Designing a Minibinder Against Thioredoxin

A protein surface that mixes exposed hydrophobic side chains with arginine and lysine poses a chemical problem: a binder must cover the nonpolar atoms without stripping water from the neighboring charges and leaving them unpaired. The site considered here, on the small redox protein thioredoxin, is such a surface, and the binder is a helical protein of 71 residues. All structures and outcomes below are computed predictions, and none has been tested in the laboratory.

Target sequence: MFELDKDTFETEVLQGTGYVLVDFWSEGCEPCKALMPDIQEMEKTYGEQVRFTKLDTTKARRLAIKEKVLGLPTIAIYKDGQKIDELTKEDATAANVEAMVKKYI

Starting binder sequence: GEPPEFRELMELVRIIAKRIAKKFGMSRRQFRRLVRAVRRTARRRYGRRAKPLTDEQPDAFLDFLMSFVRQ

Here is the predicted structure of the unmutated complex.
């Protein structure tokens, strides 16, 4: 899973094309860390149709706020640089994330 | 005019304030009053400085506002 920083988020997500999934996480978010292996497994199945990435929000606080990511975990899907869907907090379950991914492929 | 850094700060403040307003059911008047008061405080602290705001140190102002959103 590609690790973004504030600079590569601009180039790979906002200026990118196609579908990009961004896993917004932090070290202090235990649900984020618990969910991440499931998302890594989904990449094996859907990675050719959706680009899977992650962003550590403790290293990009203002970027996360600008993207309206105010709670964690947040799993968002971008298409051609635009956030088109997201799941946050208790809604960000492995089953819900997989259903969200499948909706756009 | 205002420094670009202050405008960026206020853009972030407005995003957080919108989420607060939604969470607490604030009227448009209450929302405008909140943003105006926060802007006045931020202008007093940052508006005359030409220095960029950084991510190396958390902005306590943004952190305080975020505390109302509930993680």
């Amino acid at each position: 899973m590609f690790e973004l920083d504030k600079d590569t988020f601009e180039t790979e997500v906002l200026q990118g094309t196609g579908y990009v999934l961004v896993d917004f996480w932090s070290e202090g978010c235990e649900p984020c860390k618990a969910l991440m292996p499931d998302i890594q497994e989904m990449e094996k199945t859907y990675g050719e149709q959706v680009r899977f990435t992650k962003l550590d929000t403790t290293k990009a606080r203002r970027l996360a706020i600008k993207e309206k990511v105010l709670g964690l975990p947040t799993i968002a899907i971008y298409k051609d640089g635009q956030k088109i869907d997201e799941l946050t907090k208790e809604d960000a379950t492995a089953a819900n994330v997989e259903a969200m991914v499948k909706k756009y492929i | 005019g205002e420094p670009p850094e202050f405008r960026e700060l206020m853009e972030l403040v407005r995003i957080i304030a919108k989420r607060i307003a939604k969470k607490f059911g604030m009227s448009r008047r209450q929302f405008r009053r909140l943003v105006r008061a926060v802007r006045r405080t931020a202008r007093r602290r940052y508006g005359r400085r030409a220095k960029p705001l950084t991510d190396e140190q958390p902005d306590a102002f943004l952190d305080f506002l975020m505390s109302f959103v509930r993680q």

In the starting model, the binder's first helix lays Leu12 against target Arg62, Ile65 and Lys66. Binder Ile15, Ile16 and Leu62 also meet target Ile65, while binder Arg19, Met66 and Val69 touch target Leu70. From the third helix, Asp55 and Asp59 form salt bridges with target Arg62. Each candidate is compared with the baseline, the best design found up to that point.

The first candidate changes proline 58 to lysine in the third helix, and predicted binding is improved. The proline has no lasting contact with the target, whereas the lysine lies against target Arg62. Binder Leu62 also gains contact with that arginine and binder Ile15 reaches target Leu70, although a backbone hydrogen bond between binder Thr54 and the arginine is lost. The added packing may outweigh the cost of bringing positive charges together. Lys58 enters the baseline.

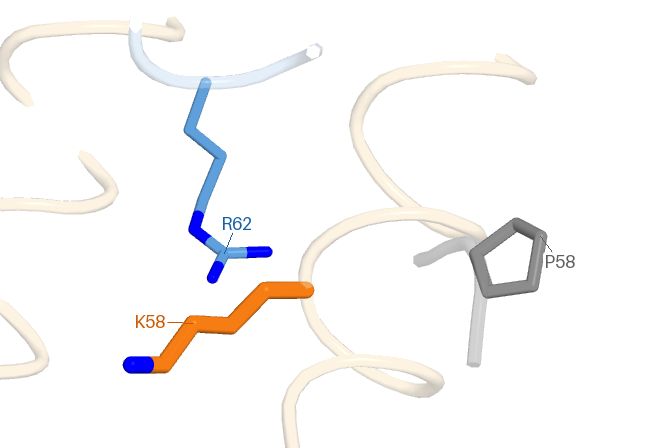
Proline 58 to lysine beside target Arg62, with the old binder laid onto the new pose, the old side chain gray, the new one orange and the target blue. Here and below, any dashes link polar atoms that lie close in one sampled model; the text goes by what most predictions agree on, which may be fewer bonds.

Changing isoleucine 16 to methionine in the first helix is predicted to weaken binding greatly. Either side chain touches target Ile65, and binder Met66 now does too, but binder Asp55 no longer rests against target Arg62. Flexible methionine may support the interface less firmly than branched isoleucine, though these modest shifts hardly explain so large a loss.

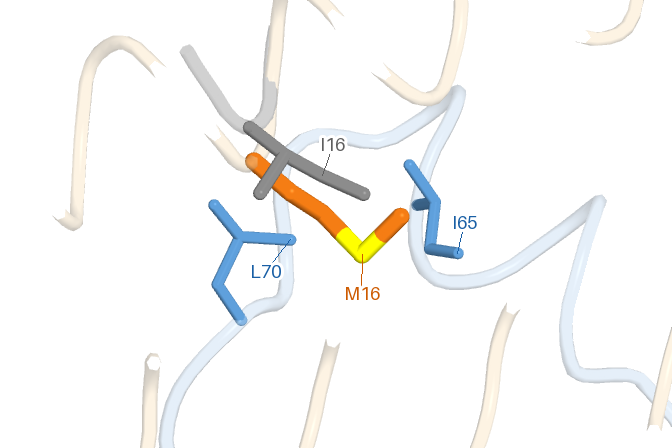
Isoleucine 16 to methionine, with target Ile65 and Leu70.

The next candidate combines leucine 12 to isoleucine, aspartate 55 to serine and aspartate 59 to proline, and predicted binding is sharply reduced. No reliable bound arrangement emerges, so the new contacts are unknown. The carboxylates that pair with target Arg62 are gone and proline may disturb the third helix, but the effects of the substitutions cannot be separated here.

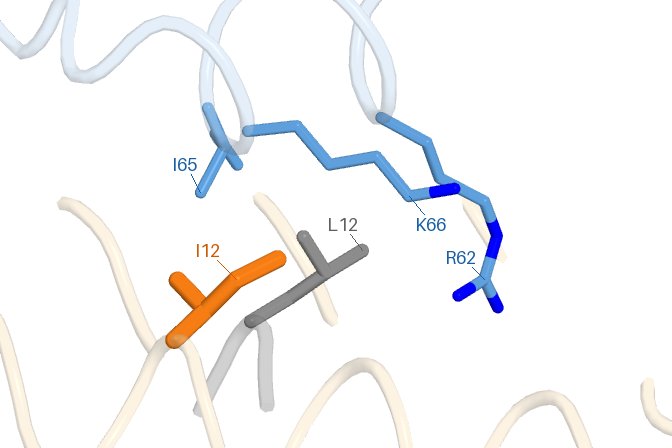
Leucine 12 to isoleucine, with target Arg62, Ile65 and Lys66.

On its own, aspartate 55 to tryptophan is predicted to destabilize the complex severely. The aspartate both lies against target Arg62 and pairs with its charge; with tryptophan, the binder cannot be placed with confidence. Loss of the charge, the bulk of the indole ring, or both could be responsible.

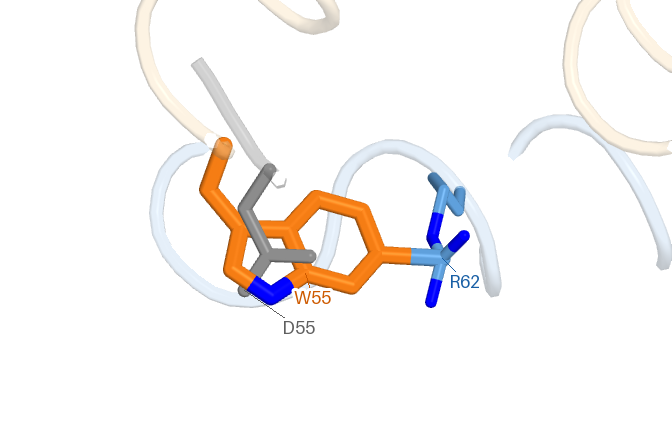
Aspartate 55 to tryptophan, with target Arg62.

Together, leucine 12 to serine and methionine 66 to lysine are predicted to impair binding greatly. In the baseline, Leu12 covers target Arg62, Ile65 and Lys66, and Met66 covers target Leu70. The candidate's position on the target is uncertain. Serine offers little nonpolar surface and lysine brings positive charge to a basic site, so either may contribute.

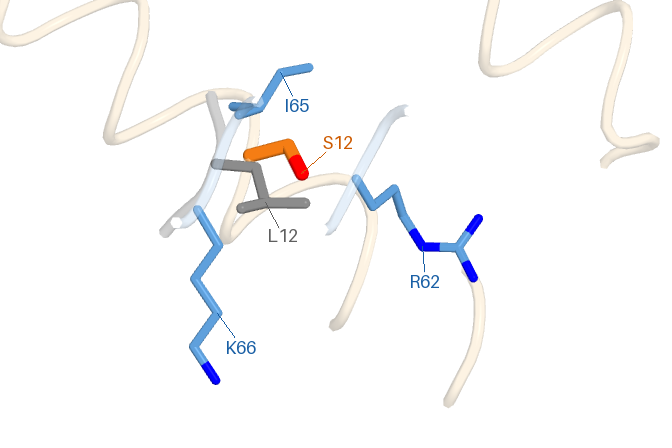
Leucine 12 to serine, with target Arg62, Ile65 and Lys66.

With leucine 62 to glutamate in the binder's third helix, predicted binding is much reduced. The leucine sits against target Arg62 and Ile65, while the glutamate variant yields no dependable complex. An acid might seem a natural partner for arginine, but this position probably needs hydrocarbon, since a carboxylate pressed against isoleucine gives up water for little return.

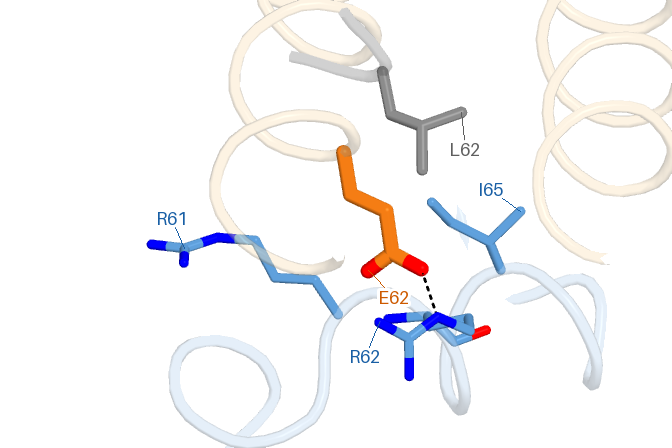
Binder leucine 62 to glutamate, with target Arg61, Arg62 and Ile65.

Phenylalanine 31 to leucine in the second helix, paired with serine 67 to glutamate in the third, is predicted to strengthen binding. Neither position touches the target consistently, before or after, so contacts do not explain the gain. Altered packing within the binder or a more favorable overall charge might. Both substitutions are carried forward.

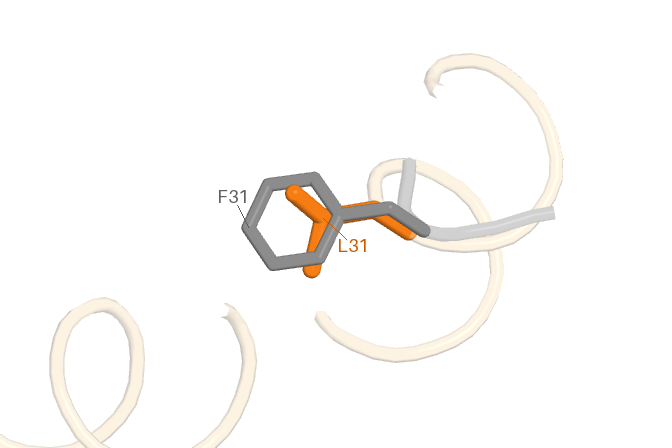
Phenylalanine 31 to leucine, with no target residue close enough to draw.

Leucine 34 to phenylalanine leaves predicted binding essentially unchanged. This second-helix position makes no sustained target contact with either side chain, and the binder appears to tolerate the larger ring. The baseline keeps leucine.

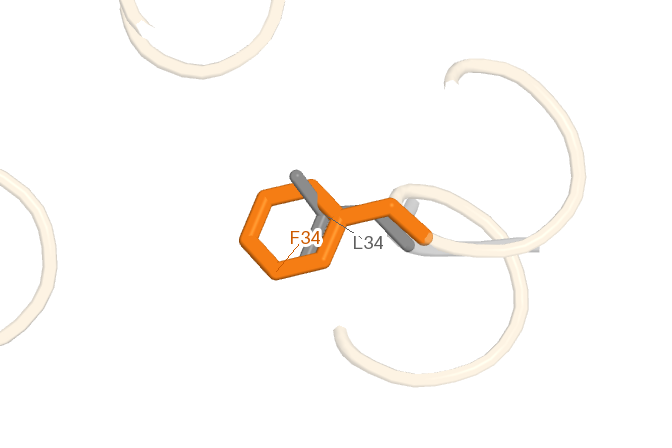
Leucine 34 to phenylalanine, with no target residue nearby.

A candidate carrying arginine 43 to glutamate, leucine 53 to proline and phenylalanine 64 to lysine is predicted to stabilize the complex. The positions lie in the second helix, the following loop and the third helix, respectively, and none engages the target steadily in either baseline or candidate. The benefit is presumably indirect, perhaps through a stiffer loop or a more suitable surface, and cannot be assigned to any one substitution. All three join the baseline.

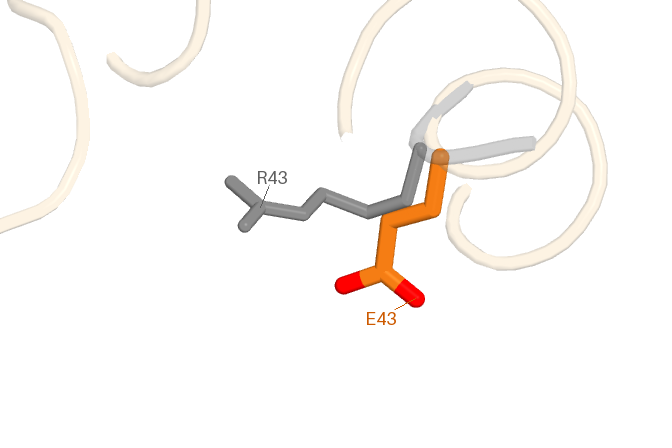
Arginine 43 to glutamate, with no target residue within drawing range.

After a change of threonine 41 to isoleucine, predicted binding is about the same. Neither residue makes a persistent contact from this part of the second helix, so exchanging a hydroxyl for more hydrocarbon seems to offer the interface nothing. Threonine stays.

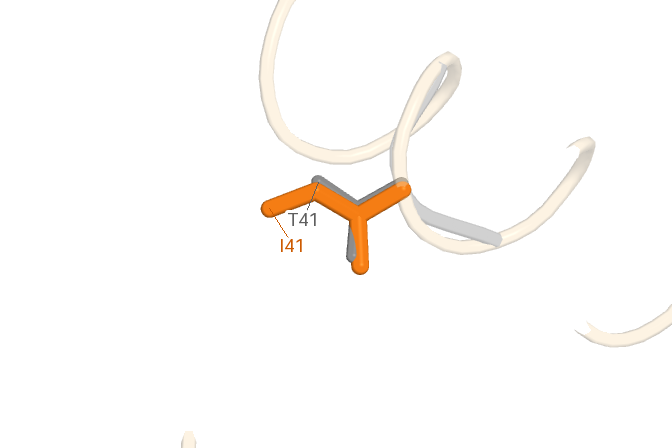
Threonine 41 to isoleucine, with no target residue close by.

Combining alanine 21 to glycine with lysine 58 to phenylalanine is predicted to weaken binding severely. Lys58 lies along target Arg62 in the baseline, but the candidate has no trustworthy docked position. Removing the like charge is therefore not enough to help this pair. Glycine may loosen the first helix, or the rigid ring may fit poorly where lysine can bend.

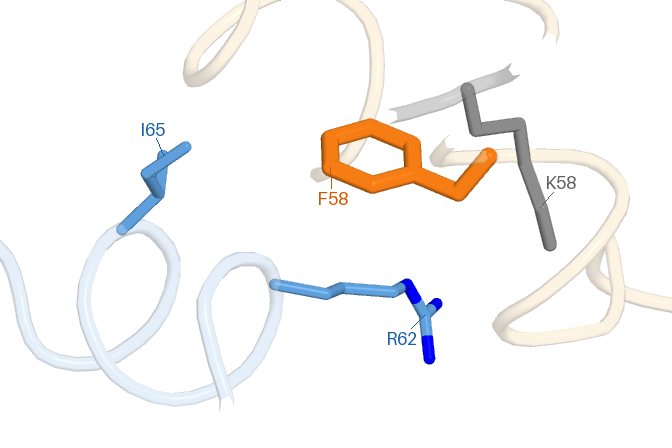
Lysine 58 to phenylalanine, with target Arg62 and Ile65.

The substitution of binder leucine 62 to serine is predicted to impair binding greatly. Where leucine fits against target Arg62 and Ile65, serine only grazes these residues and target Arg61. Binder Glu8, Ile16 and Met66 pick up contacts, while Asp55 loses its packing against target Arg62. As with glutamate, the likely cause is the loss of a substantial nonpolar side chain.

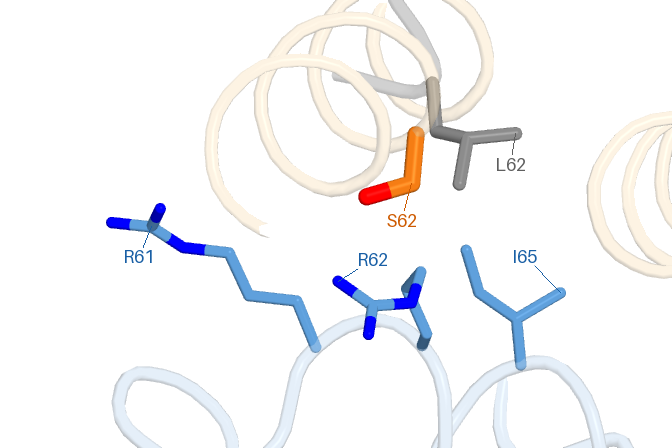
Binder leucine 62 to serine, with target Arg61, Arg62 and Ile65.

When arginine 19 to glutamate, glutamate 43 to arginine and lysine 64 to glutamine are made together, predicted binding is strongly reduced. Glu19 touches target Leu70 as the arginine does, and the other positions still lack regular target contact. The contacts leave this result unexplained, but it cautions against assuming that an acid anywhere near a basic site will help.

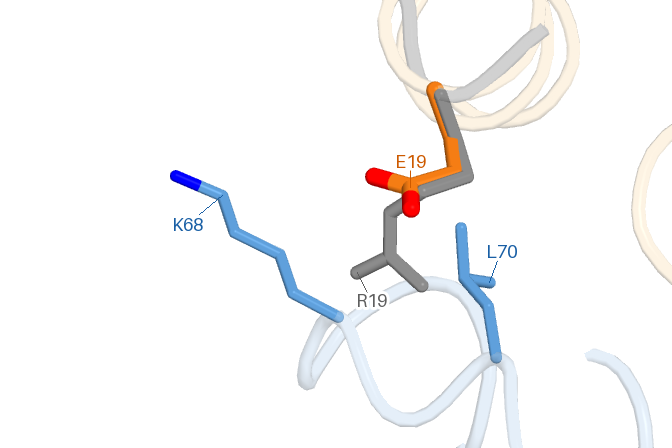
Arginine 19 to glutamate, with target Lys68 and Leu70.

Another candidate joins leucine 12 to valine, aspartate 55 to histidine and leucine 62 to asparagine, and is predicted to destabilize the complex greatly. In the baseline, both leucines meet target Arg62 and Ile65, and Asp55 holds the arginine through a salt bridge and a backbone hydrogen bond. The variant has no well-defined binding mode, plausibly because nonpolar packing and charge pairing suffer at once.

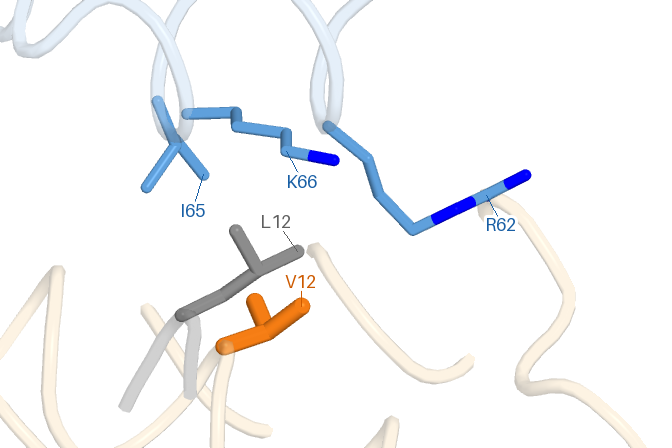
Leucine 12 to valine, laid onto the earlier design's pose, with target Arg62, Ile65 and Lys66.

Leucine 12 to phenylalanine is predicted to weaken binding by a wide margin. The ring retains leucine's contacts with target Arg62, Ile65 and Lys66, but binder Ile15 loses touch with target Lys66, Lys68 and Leu70. The larger side chain may act as a wedge, holding the next helical turn away from the surface.

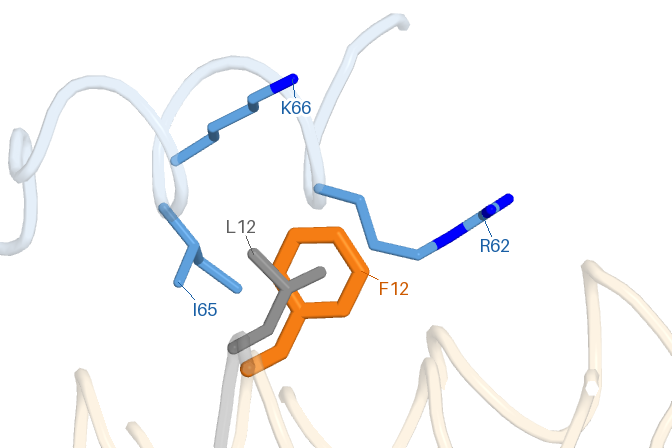
Leucine 12 to phenylalanine, with target Arg62, Ile65 and Lys66.

For isoleucine 16 to arginine with aspartate 55 to glutamate, predicted binding is greatly reduced. The original residues engage target Ile65 and Arg62, respectively, and their replacements cannot be located reliably on the target. Arginine puts charge at a nonpolar contact, while glutamate keeps the acid but lengthens its reach. Either could upset the fit.

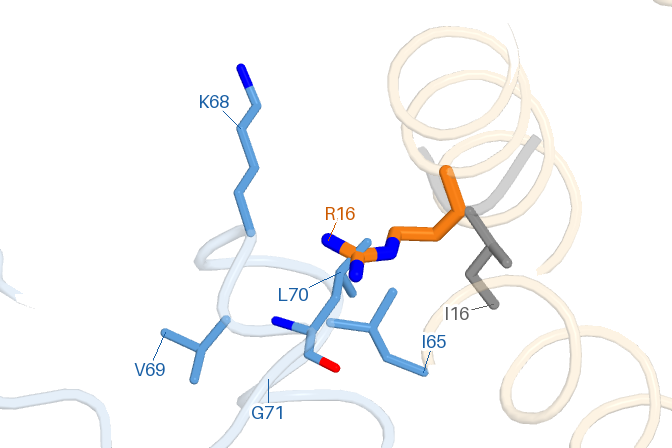
Isoleucine 16 to arginine, laid onto the earlier design's pose, with target Ile65, Lys68, Val69, Leu70 and Gly71.

The set of leucine 12 to valine, arginine 19 to leucine and aspartate 59 to glutamine is predicted to impair binding severely. Baseline Asp59 rests on target Arg61 and pairs with target Arg62, a salt bridge that neutral glutamine cannot form. The other substitutions shorten side chains that reach target Ile65 and Leu70. With no credible model of the complex, the share of each remains unclear.

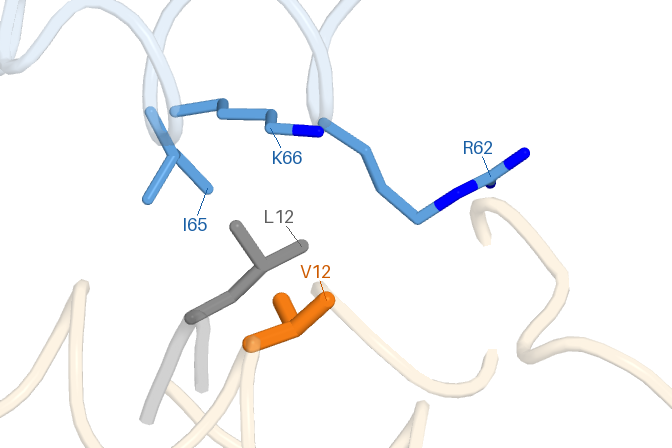
Leucine 12 to valine, superimposed on the earlier design's pose, with target Arg62, Ile65 and Lys66.

Made alone, leucine 12 to isoleucine is predicted to destabilize the complex greatly. Isoleucine still meets target Arg62, Ile65 and Lys66, and binder Glu8 gains a salt bridge to that lysine. However, binder Ile15 parts from target Lys68, and binder Leu62 from target Ile65. Moving the branch nearer the backbone apparently disturbs the surrounding packing, even though side-chain size is conserved.

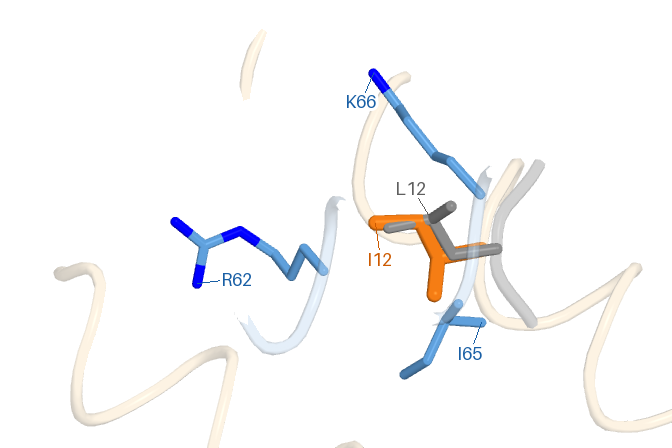
Leucine 12 to isoleucine, shown with target Arg62, Ile65 and Lys66.

The best design overall thus carries phenylalanine 31 to leucine, arginine 43 to glutamate, leucine 53 to proline, proline 58 to lysine, phenylalanine 64 to lysine and serine 67 to glutamate. Its predicted binding is greatly improved over the start, and its interface is modelled with confidence.

Final binder sequence: GEPPEFRELMELVRIIAKRIAKKFGMSRRQLRRLVRAVRRTAERRYGRRAKPPTDEQKDAFLDKLMEFVRQ

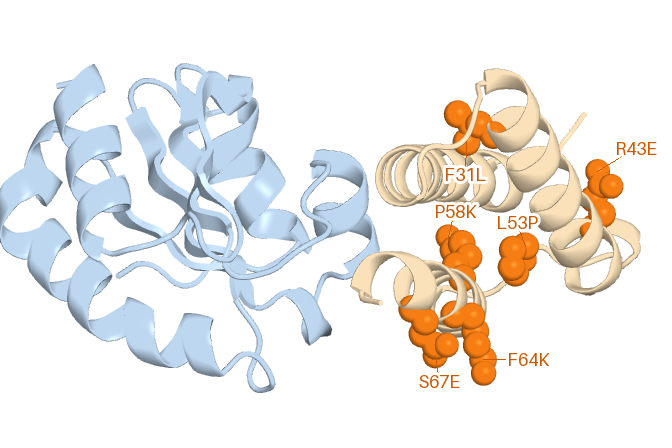
The whole final complex, with the target pale blue, the binder pale orange and side chains that differ from the start as orange spheres.

Against this target, the predictions favor a closely fitted nonpolar patch bordered by acids. Binder Leu12, Ile15, Ile16 and Leu62 gather around target Ile65, while Ile15, Arg19 and Met66 cover target Leu70. Shape appears to matter as well as hydrophobicity: leucine is preferred to isoleucine or phenylalanine at position 12, and isoleucine to methionine at 16. At the border, binder Asp55 and Asp59 pair with target Arg62, binder Lys58 lies alongside it, and binder Asp63 pairs with target Arg61.

The predictions disfavor polar replacements for binder Leu62 and a bulky, uncharged residue in place of Asp55. The case for keeping Arg19, Asp59 and Met66 is less direct, because they are changed only in combinations. The favored course is to preserve the nonpolar patch and its aspartates, and to seek gains at the rim and outside the contact surface.